Client: The site on this bacterial sulfurtransferase mixes acidic and basic side chains with aromatic and aliphatic ones. How does a binder meet those charges while covering the nonpolar surface between them?

The target sequence is: MSFSYNGRVFLTDSEGFLLNKDEWSENLMLFMAQNLGLTLTEQHKIVIYEVRAYYKEYATTPAMRVLITTLKKKGHTDLASSVTLARLFPDGAAKTAAKLAGLPKPVKCI

The starting nanobody is: QVQLVESGGGLVQAEGSLRLSCLVSGDISYTYILGWYRQAPGKQREFVARINVFGTTYYADSVRGRFTISKDNSKKTLYLQMGSLQPEDTAVYYCRLLSYGDYWGQGTQVTVSS

Predicted complex (target, then binder):
């Protein structure tokens, strides 16, 4: 799969996750969010950037429970709940934040 | 690309005060989080305080009312004014910048004697 942005073609998997994470940029993130019908606020960006920071440290994308714990540990107690994250990311916070972060789909954990 | 240098740590008696500084080099125009974290011996790194691009501040419960975070954009400097210091505040204090990247300083030691 692919999409075009600023005259460039970006390759994705069948669910829209970037195949080359090194092509990610903040402008690309905003474009992908617009295509999902999502207007990114400061709160959205904090979640996405903390997901990027997590991946840099652990080389994996956090699932929902780990995302909540990480946000709490990093001082984002106002964001660190399933209710708040569902409001910010109605189609799934861990999955959507990873997609917008240009990172692999989170490993599914029950 | 971004470097953070902490200073102002040292030895202080209980109930004393210190002001930490963090000089940020490089472009901060993409900054959404500037903050202070600390790590005491044998403990995990914990959040202390942060300030956003609009100047809104957030504090851990353990330091609220005693510590004040501020920044000076013209000097590219983040500050932590620490008052009413207790031995439990003894830790290495780290400056953090979170934007499209996650940047940490090398830390400055704060030791509070009883």
């Amino acid at each position: 799969m692919s999409f075009s942005y600023n005259g460039r073609v970006f390759l994705t998997d069948s669910e829209g996750f970037l195949l080359n994470k090194d092509e990610w940029s903040e402008n690309l993130m905003l474009f992908m969010a617009q295509n999902l019908g999502l207007t990114l606020t400061e709160q959205h960006k904090i979640v996405i950037y903390e997901v990027r920071a997590y991946y840099k440290e652990y080389a994996t994308t956090p699932a929902m429970r780990v995302l909540i714990t990480t946000l709490k540990k990093k001082g984002h107690t106002d964001l660190a709940s399933s209710v708040t994250l569902a409001r910010l990311f109605p189609d799934g916070a861990a999955k959507t934040a990873a997609k917008l972060a240009g990172l692999p789909k989170p490993v599914k954990c029950i | 690309q971004v470097q953070l240098v902490e200073s102002g740590g040292g030895l202080v008696q209980a109930e004393g005060s210190l002001r930490l500084s963090c000089l940020v080099s490089g472009d901060i125009s993409y900054t959404y989080i500037l903050g202070w974290y600390r790590q005491a011996p044998g403990k995990q790194r914990e959040f202390v305080a942060r300030i956003n691009v609009f100047g809104t501040t957030y504090y851990a419960d353990s330091v609220r009312g005693r510590f004040t975070i501020s920044k000076d954009n013209s000097k590219k400097t983040l500050y932590l004014q620490m008052g009413s210091l207790q031995p439990e505040d003894t830790a290495v204090y780290y400056c953090r910048l979170l934007s499209y990247g996650d940047y940490w300083g090398q830390g400055t030691q704060v030791t509070v004697s009883s």

Consultant: We can follow it one change at a time, numbering sequentially along each chain rather than by an antibody scheme. All structures and binding outcomes here are computed, not measured.

Client: In the binder's CDR3, Tyr100 rests against target Trp24, and its backbone hydrogen-bonds to Arg52. What does tyrosine 100 to threonine do?

Consultant: It brings a predicted gain, and this design becomes the parent sequence. Thr100 touches target Trp24 and Glu26. Its backbone bond goes, as do those from binder Tyr32 to target Glu26 and binder Asn52 to target Glu42, so the contacts offer no clear explanation.

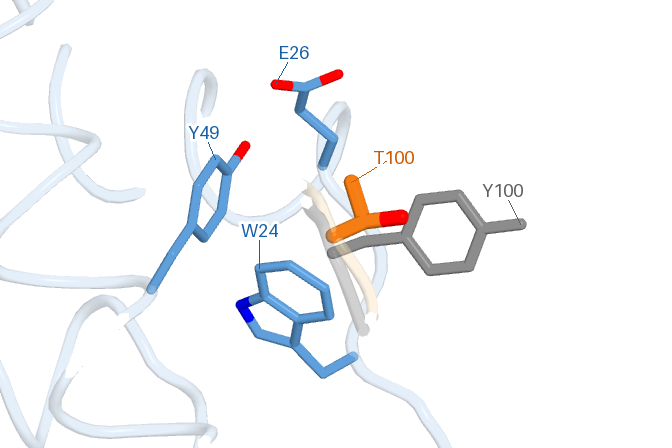
Tyrosine 100 to threonine near Trp24, Glu26 and Tyr49, with the old side chain gray, the new one orange and target residues blue. Dashes in these pictures mark polar contacts in a single prediction; the text counts only contacts that most of the models share.

Client: Phe54 in CDR2 lies against target Glu42. How about phenylalanine 54 to lysine?

Consultant: Predicted binding is improved, and the change is carried forward. Lys54 has no steady target contact, but binder Asn52 regains its hydrogen bond to Glu42. A positive, water-friendly side chain probably suits this acidic neighborhood better than a nonpolar ring.

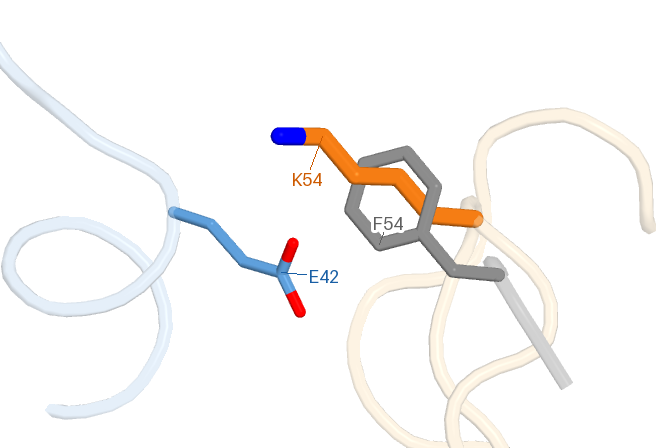
Phenylalanine 54 to lysine, beside target Glu42.

Client: Arg96 in CDR3 forms a salt bridge with target Glu50 but sits near the like charge of Lys74. What about arginine 96 to aspartate?

Consultant: The predicted loss is large, and no reliable binding pose emerges. Aspartate would remove the salt bridge and could repel Glu50, which apparently outweighs any relief near Lys74.

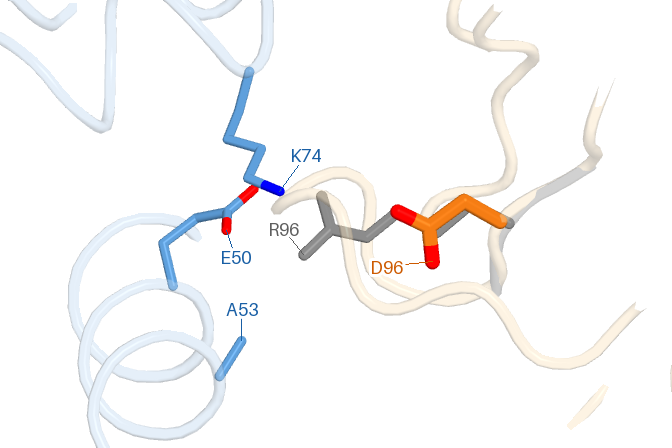
Arginine 96 to aspartate, laid onto the earlier pose, with target Glu50, Ala53 and Lys74.

Client: Asn52 in CDR2 both touches and hydrogen-bonds to target Glu42. And asparagine 52 to isoleucine?

Consultant: That design scores below the parent sequence. Ile52 still touches Glu42, and binder Arg50 adds a hydrogen bond to target His76. The likely cost is placing a hydrocarbon against a carboxylate that it cannot hydrogen-bond to.

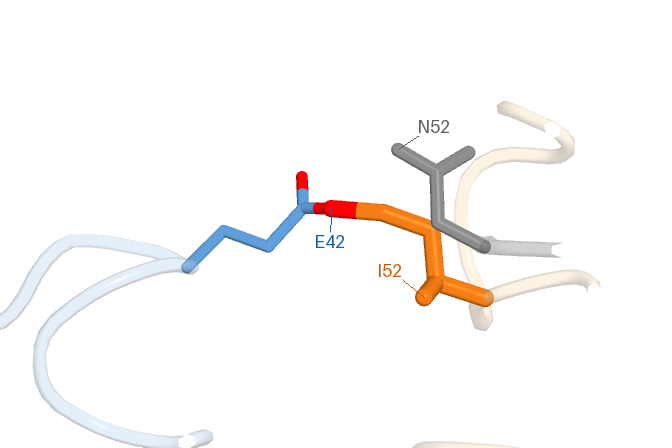
Asparagine 52 to isoleucine, beside target Glu42.

Client: Arg50, also in CDR2, hydrogen-bonds to the backbone of target Gly75, leans on His76 and pairs with Asp78. What follows from arginine 50 to asparagine?

Consultant: A predicted gain, making this the parent sequence. Asn50 trades those contacts for a hydrogen bond to the backbone of target Lys74, while binder Asn52 loses touch with Glu42. A compact amide may fit this stretch of backbone better, and an exposed salt bridge can be worth little.

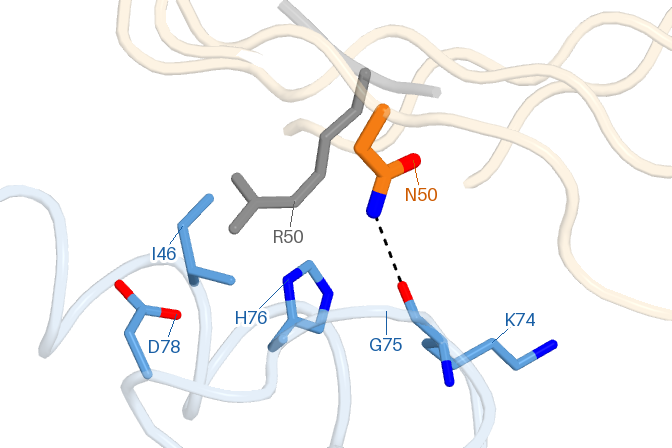
Arginine 50 to asparagine, with target Ile46, Lys74, Gly75, His76 and Asp78.

Client: Starting from that bond to the Lys74 backbone, how does asparagine 50 to glutamine fare?

Consultant: It scores far below the parent sequence. Gln50 hydrogen-bonds to target His76 instead. The amide is the same, but one extra carbon probably puts it out of register with the backbone.

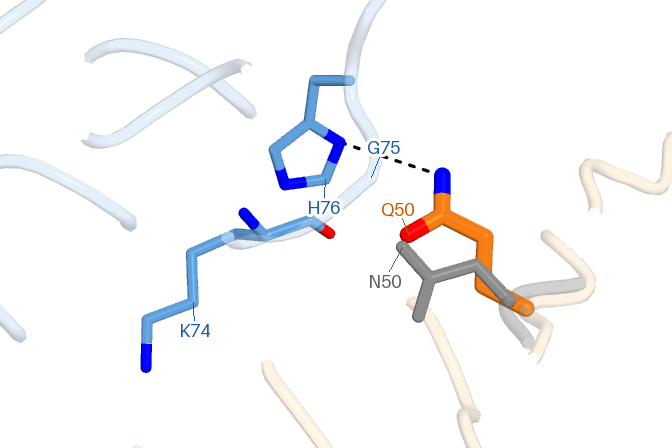
Asparagine 50 to glutamine, with target Lys74, Gly75 and His76.

Client: Leu98 in CDR3 nestles against target Tyr49 and Glu50. What happens with leucine 98 to isoleucine?

Consultant: Predicted binding is sharply reduced, and the complex has no dependable pose. Both residues are hydrophobic and equal in size, which points to shape: isoleucine branches nearer the backbone and may fit poorly against this helix.

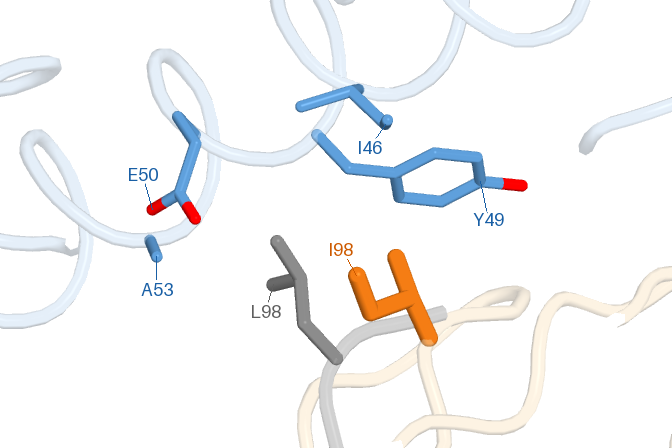
Leucine 98 to isoleucine, with target Ile46, Tyr49, Glu50 and Ala53.

Client: In the parent sequence, Thr31 of CDR1 contacts target Glu42, Lys45 and Tyr49. What about threonine 31 to valine?

Consultant: Predicted binding is essentially unchanged, so threonine stays. Val31 makes no lasting contact with the target, suggesting that threonine's contacts contribute little or are easily replaced.

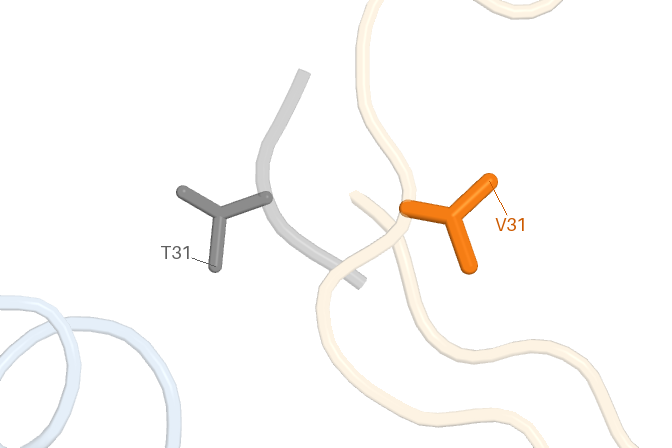
Threonine 31 to valine, with the old binder laid onto the new pose and no target residue near enough to draw.

Client: Back to binder Asn50 and its bond to the target's Lys74 backbone. How does asparagine 50 to methionine compare?

Consultant: It gives a large predicted loss, with no trustworthy pose. Methionine cannot donate that hydrogen bond. Taken with arginine and glutamine, this suggests the position needs a donor placed to reach the target backbone.

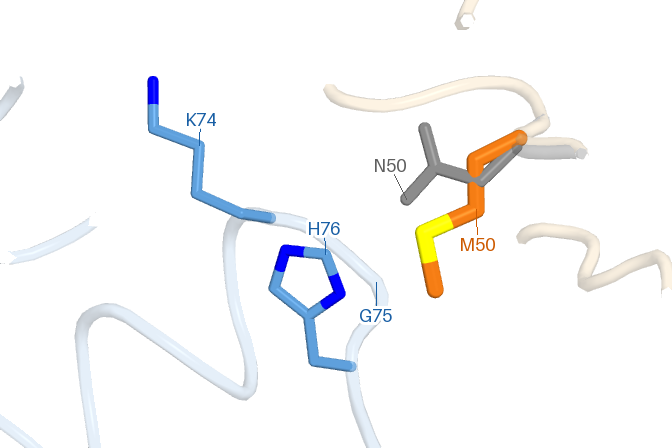
Asparagine 50 to methionine, laid onto the earlier pose, with target Lys74, Gly75 and His76.

Client: Binder Thr100 now touches target Trp24, Glu26 and Tyr49. What does the reversal, threonine 100 to tyrosine, do?

Consultant: The design scores about level with the parent sequence, which keeps threonine. Tyr100 contacts only Trp24. Threonine's earlier advantage seems to depend on the rest of the binder, which now differs at positions 50 and 54.

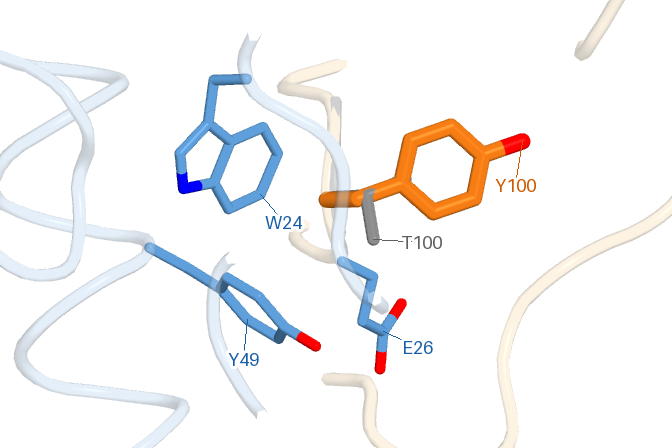
Threonine 100 to tyrosine, with target Trp24, Glu26 and Tyr49.

Client: Ser99 in CDR3 only grazes target Tyr49. And serine 99 to arginine?

Consultant: Predicted binding is reduced. Arg99 also just brushes Tyr49, while binder Tyr32 replaces Thr31 against target Lys45 and Tyr49. The bulky, charged side chain may disturb the neighboring loop without finding a partner.

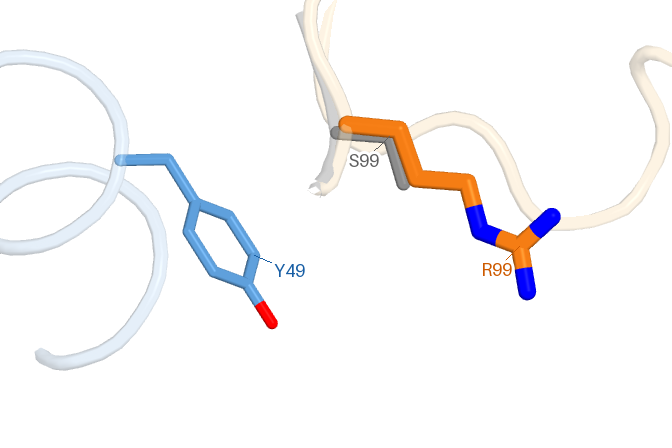
Serine 99 to arginine, beside target Tyr49.

Client: Binder Lys54 makes only glancing contact with target Glu42. What about lysine 54 to phenylalanine?

Consultant: The result is a large predicted loss, with no well-defined pose. Both directions of this swap favor lysine, plausibly through longer-range attraction to Glu42 or by avoiding an exposed ring. Sparse contact does not make a position unimportant.

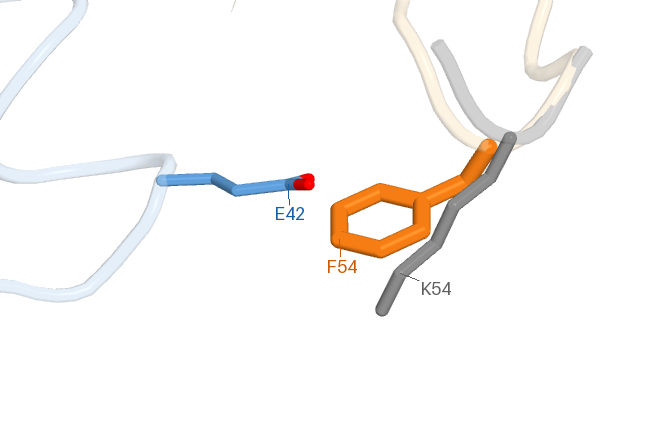
Lysine 54 to phenylalanine, laid onto the earlier pose, beside target Glu42.

Client: Returning to binder Thr31, against target Glu42, Lys45 and Tyr49, how does threonine 31 to isoleucine do?

Consultant: There is no real predicted difference, and the parent sequence stands. Ile31 holds no steady contact, but binder Tyr32 settles against Lys45 and Tyr49 and hydrogen-bonds to target Glu26, which may compensate.

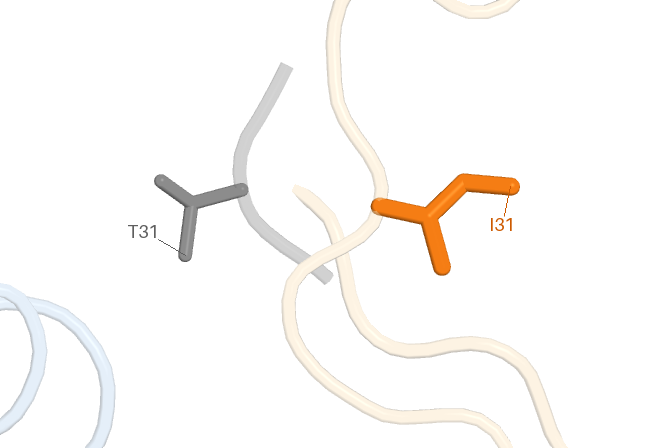
Threonine 31 to isoleucine, with the old binder laid onto the new pose and no target residue near enough to draw.

Client: Ile33 in CDR1 sits against target Ile46 and His76. What comes of isoleucine 33 to serine?

Consultant: This design scores far below the parent sequence. Ser33 loses Ile46 and scarcely reaches His76. Binder Tyr32 again takes over from Thr31, and Thr100 leaves target Trp24. A small polar residue probably leaves the hydrophobic patch at Ile46 uncovered.

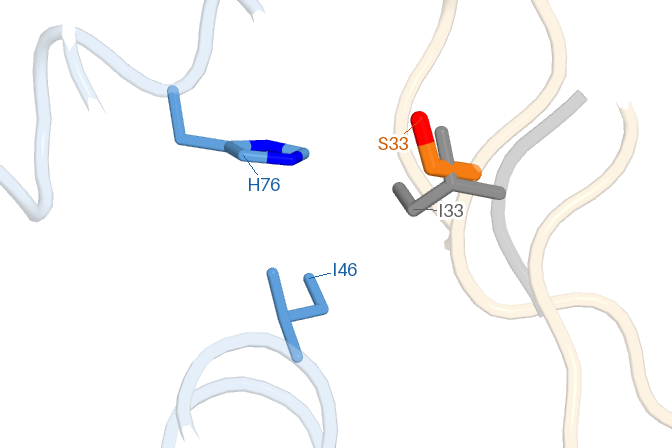
Isoleucine 33 to serine, with target Ile46 and His76.

Client: Given binder Ser99's light touch on target Tyr49, what about serine 99 to aspartate?

Consultant: Predicted binding is greatly reduced. The pose shifts, and Asp99 finds no stable contact. Since arginine also scores lower, a small neutral residue may suit this loop best, though the contacts do not establish why.

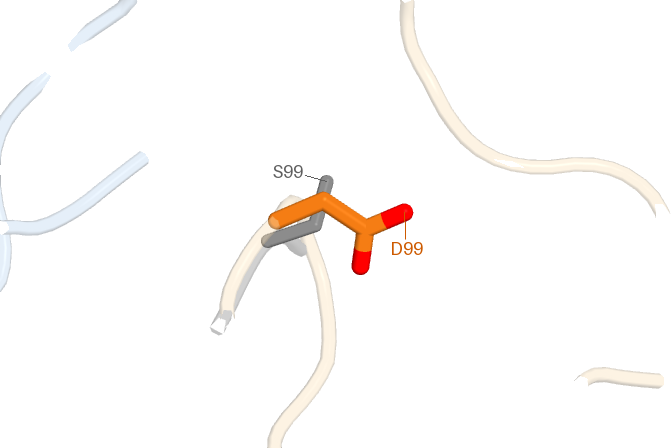
Serine 99 to aspartate, with the old binder laid onto the new pose and no target residue near enough to draw.

Client: With binder Thr31 still beside target Glu42, Lys45 and Tyr49, what does threonine 31 to lysine do?

Consultant: It brings a predicted loss. Lys31 ends up close to Lys45, so repulsion is the likely cause, consistent with uncharged valine and isoleucine being tolerated.

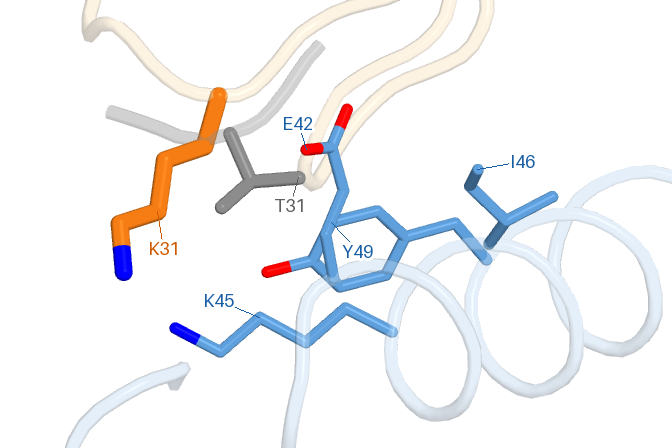
Threonine 31 to lysine, with target Glu42, Lys45, Ile46 and Tyr49.

Client: Which design is best overall?

Consultant: The one combining tyrosine 100 to threonine, phenylalanine 54 to lysine and arginine 50 to asparagine. It scores far above the start, and its interface is predicted with confidence.

Its sequence is: QVQLVESGGGLVQAEGSLRLSCLVSGDISYTYILGWYRQAPGKQREFVANINVKGTTYYADSVRGRFTISKDNSKKTLYLQMGSLQPEDTAVYYCRLLSTGDYWGQGTQVTVSS

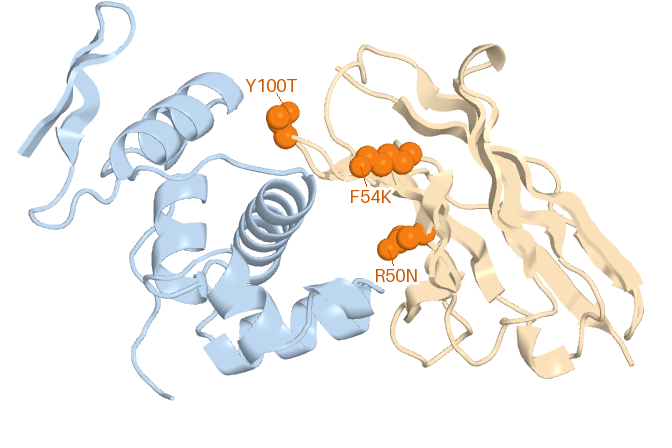
The final complex, with the target pale blue, the binder pale orange and side chains that differ from the start as orange spheres.

Client: So what does this target want from a binder?

Consultant: The predictions favor well-shaped hydrophobic residues: binder Ile33 against target Ile46 and His76, and Leu98 against Tyr49 and Glu50. They also favor binder Arg96 paired with target Glu50, the short amide of Asn50 on the target's Lys74 backbone, and Lys54 near target Glu42. Binder Tyr37 and Phe47 cover target Lys74, and Asp102 meets target Ala53 and Lys56, though these three are untested.

Binder position 31 accepts threonine, valine or isoleucine, and position 100 takes threonine or tyrosine in the final sequence. The predictions argue against lysine at 31, serine at 33, glutamine or methionine at 50, phenylalanine at 54, aspartate at 96, isoleucine at 98, either charge tried at 99 and, while Arg50 is present, isoleucine at 52.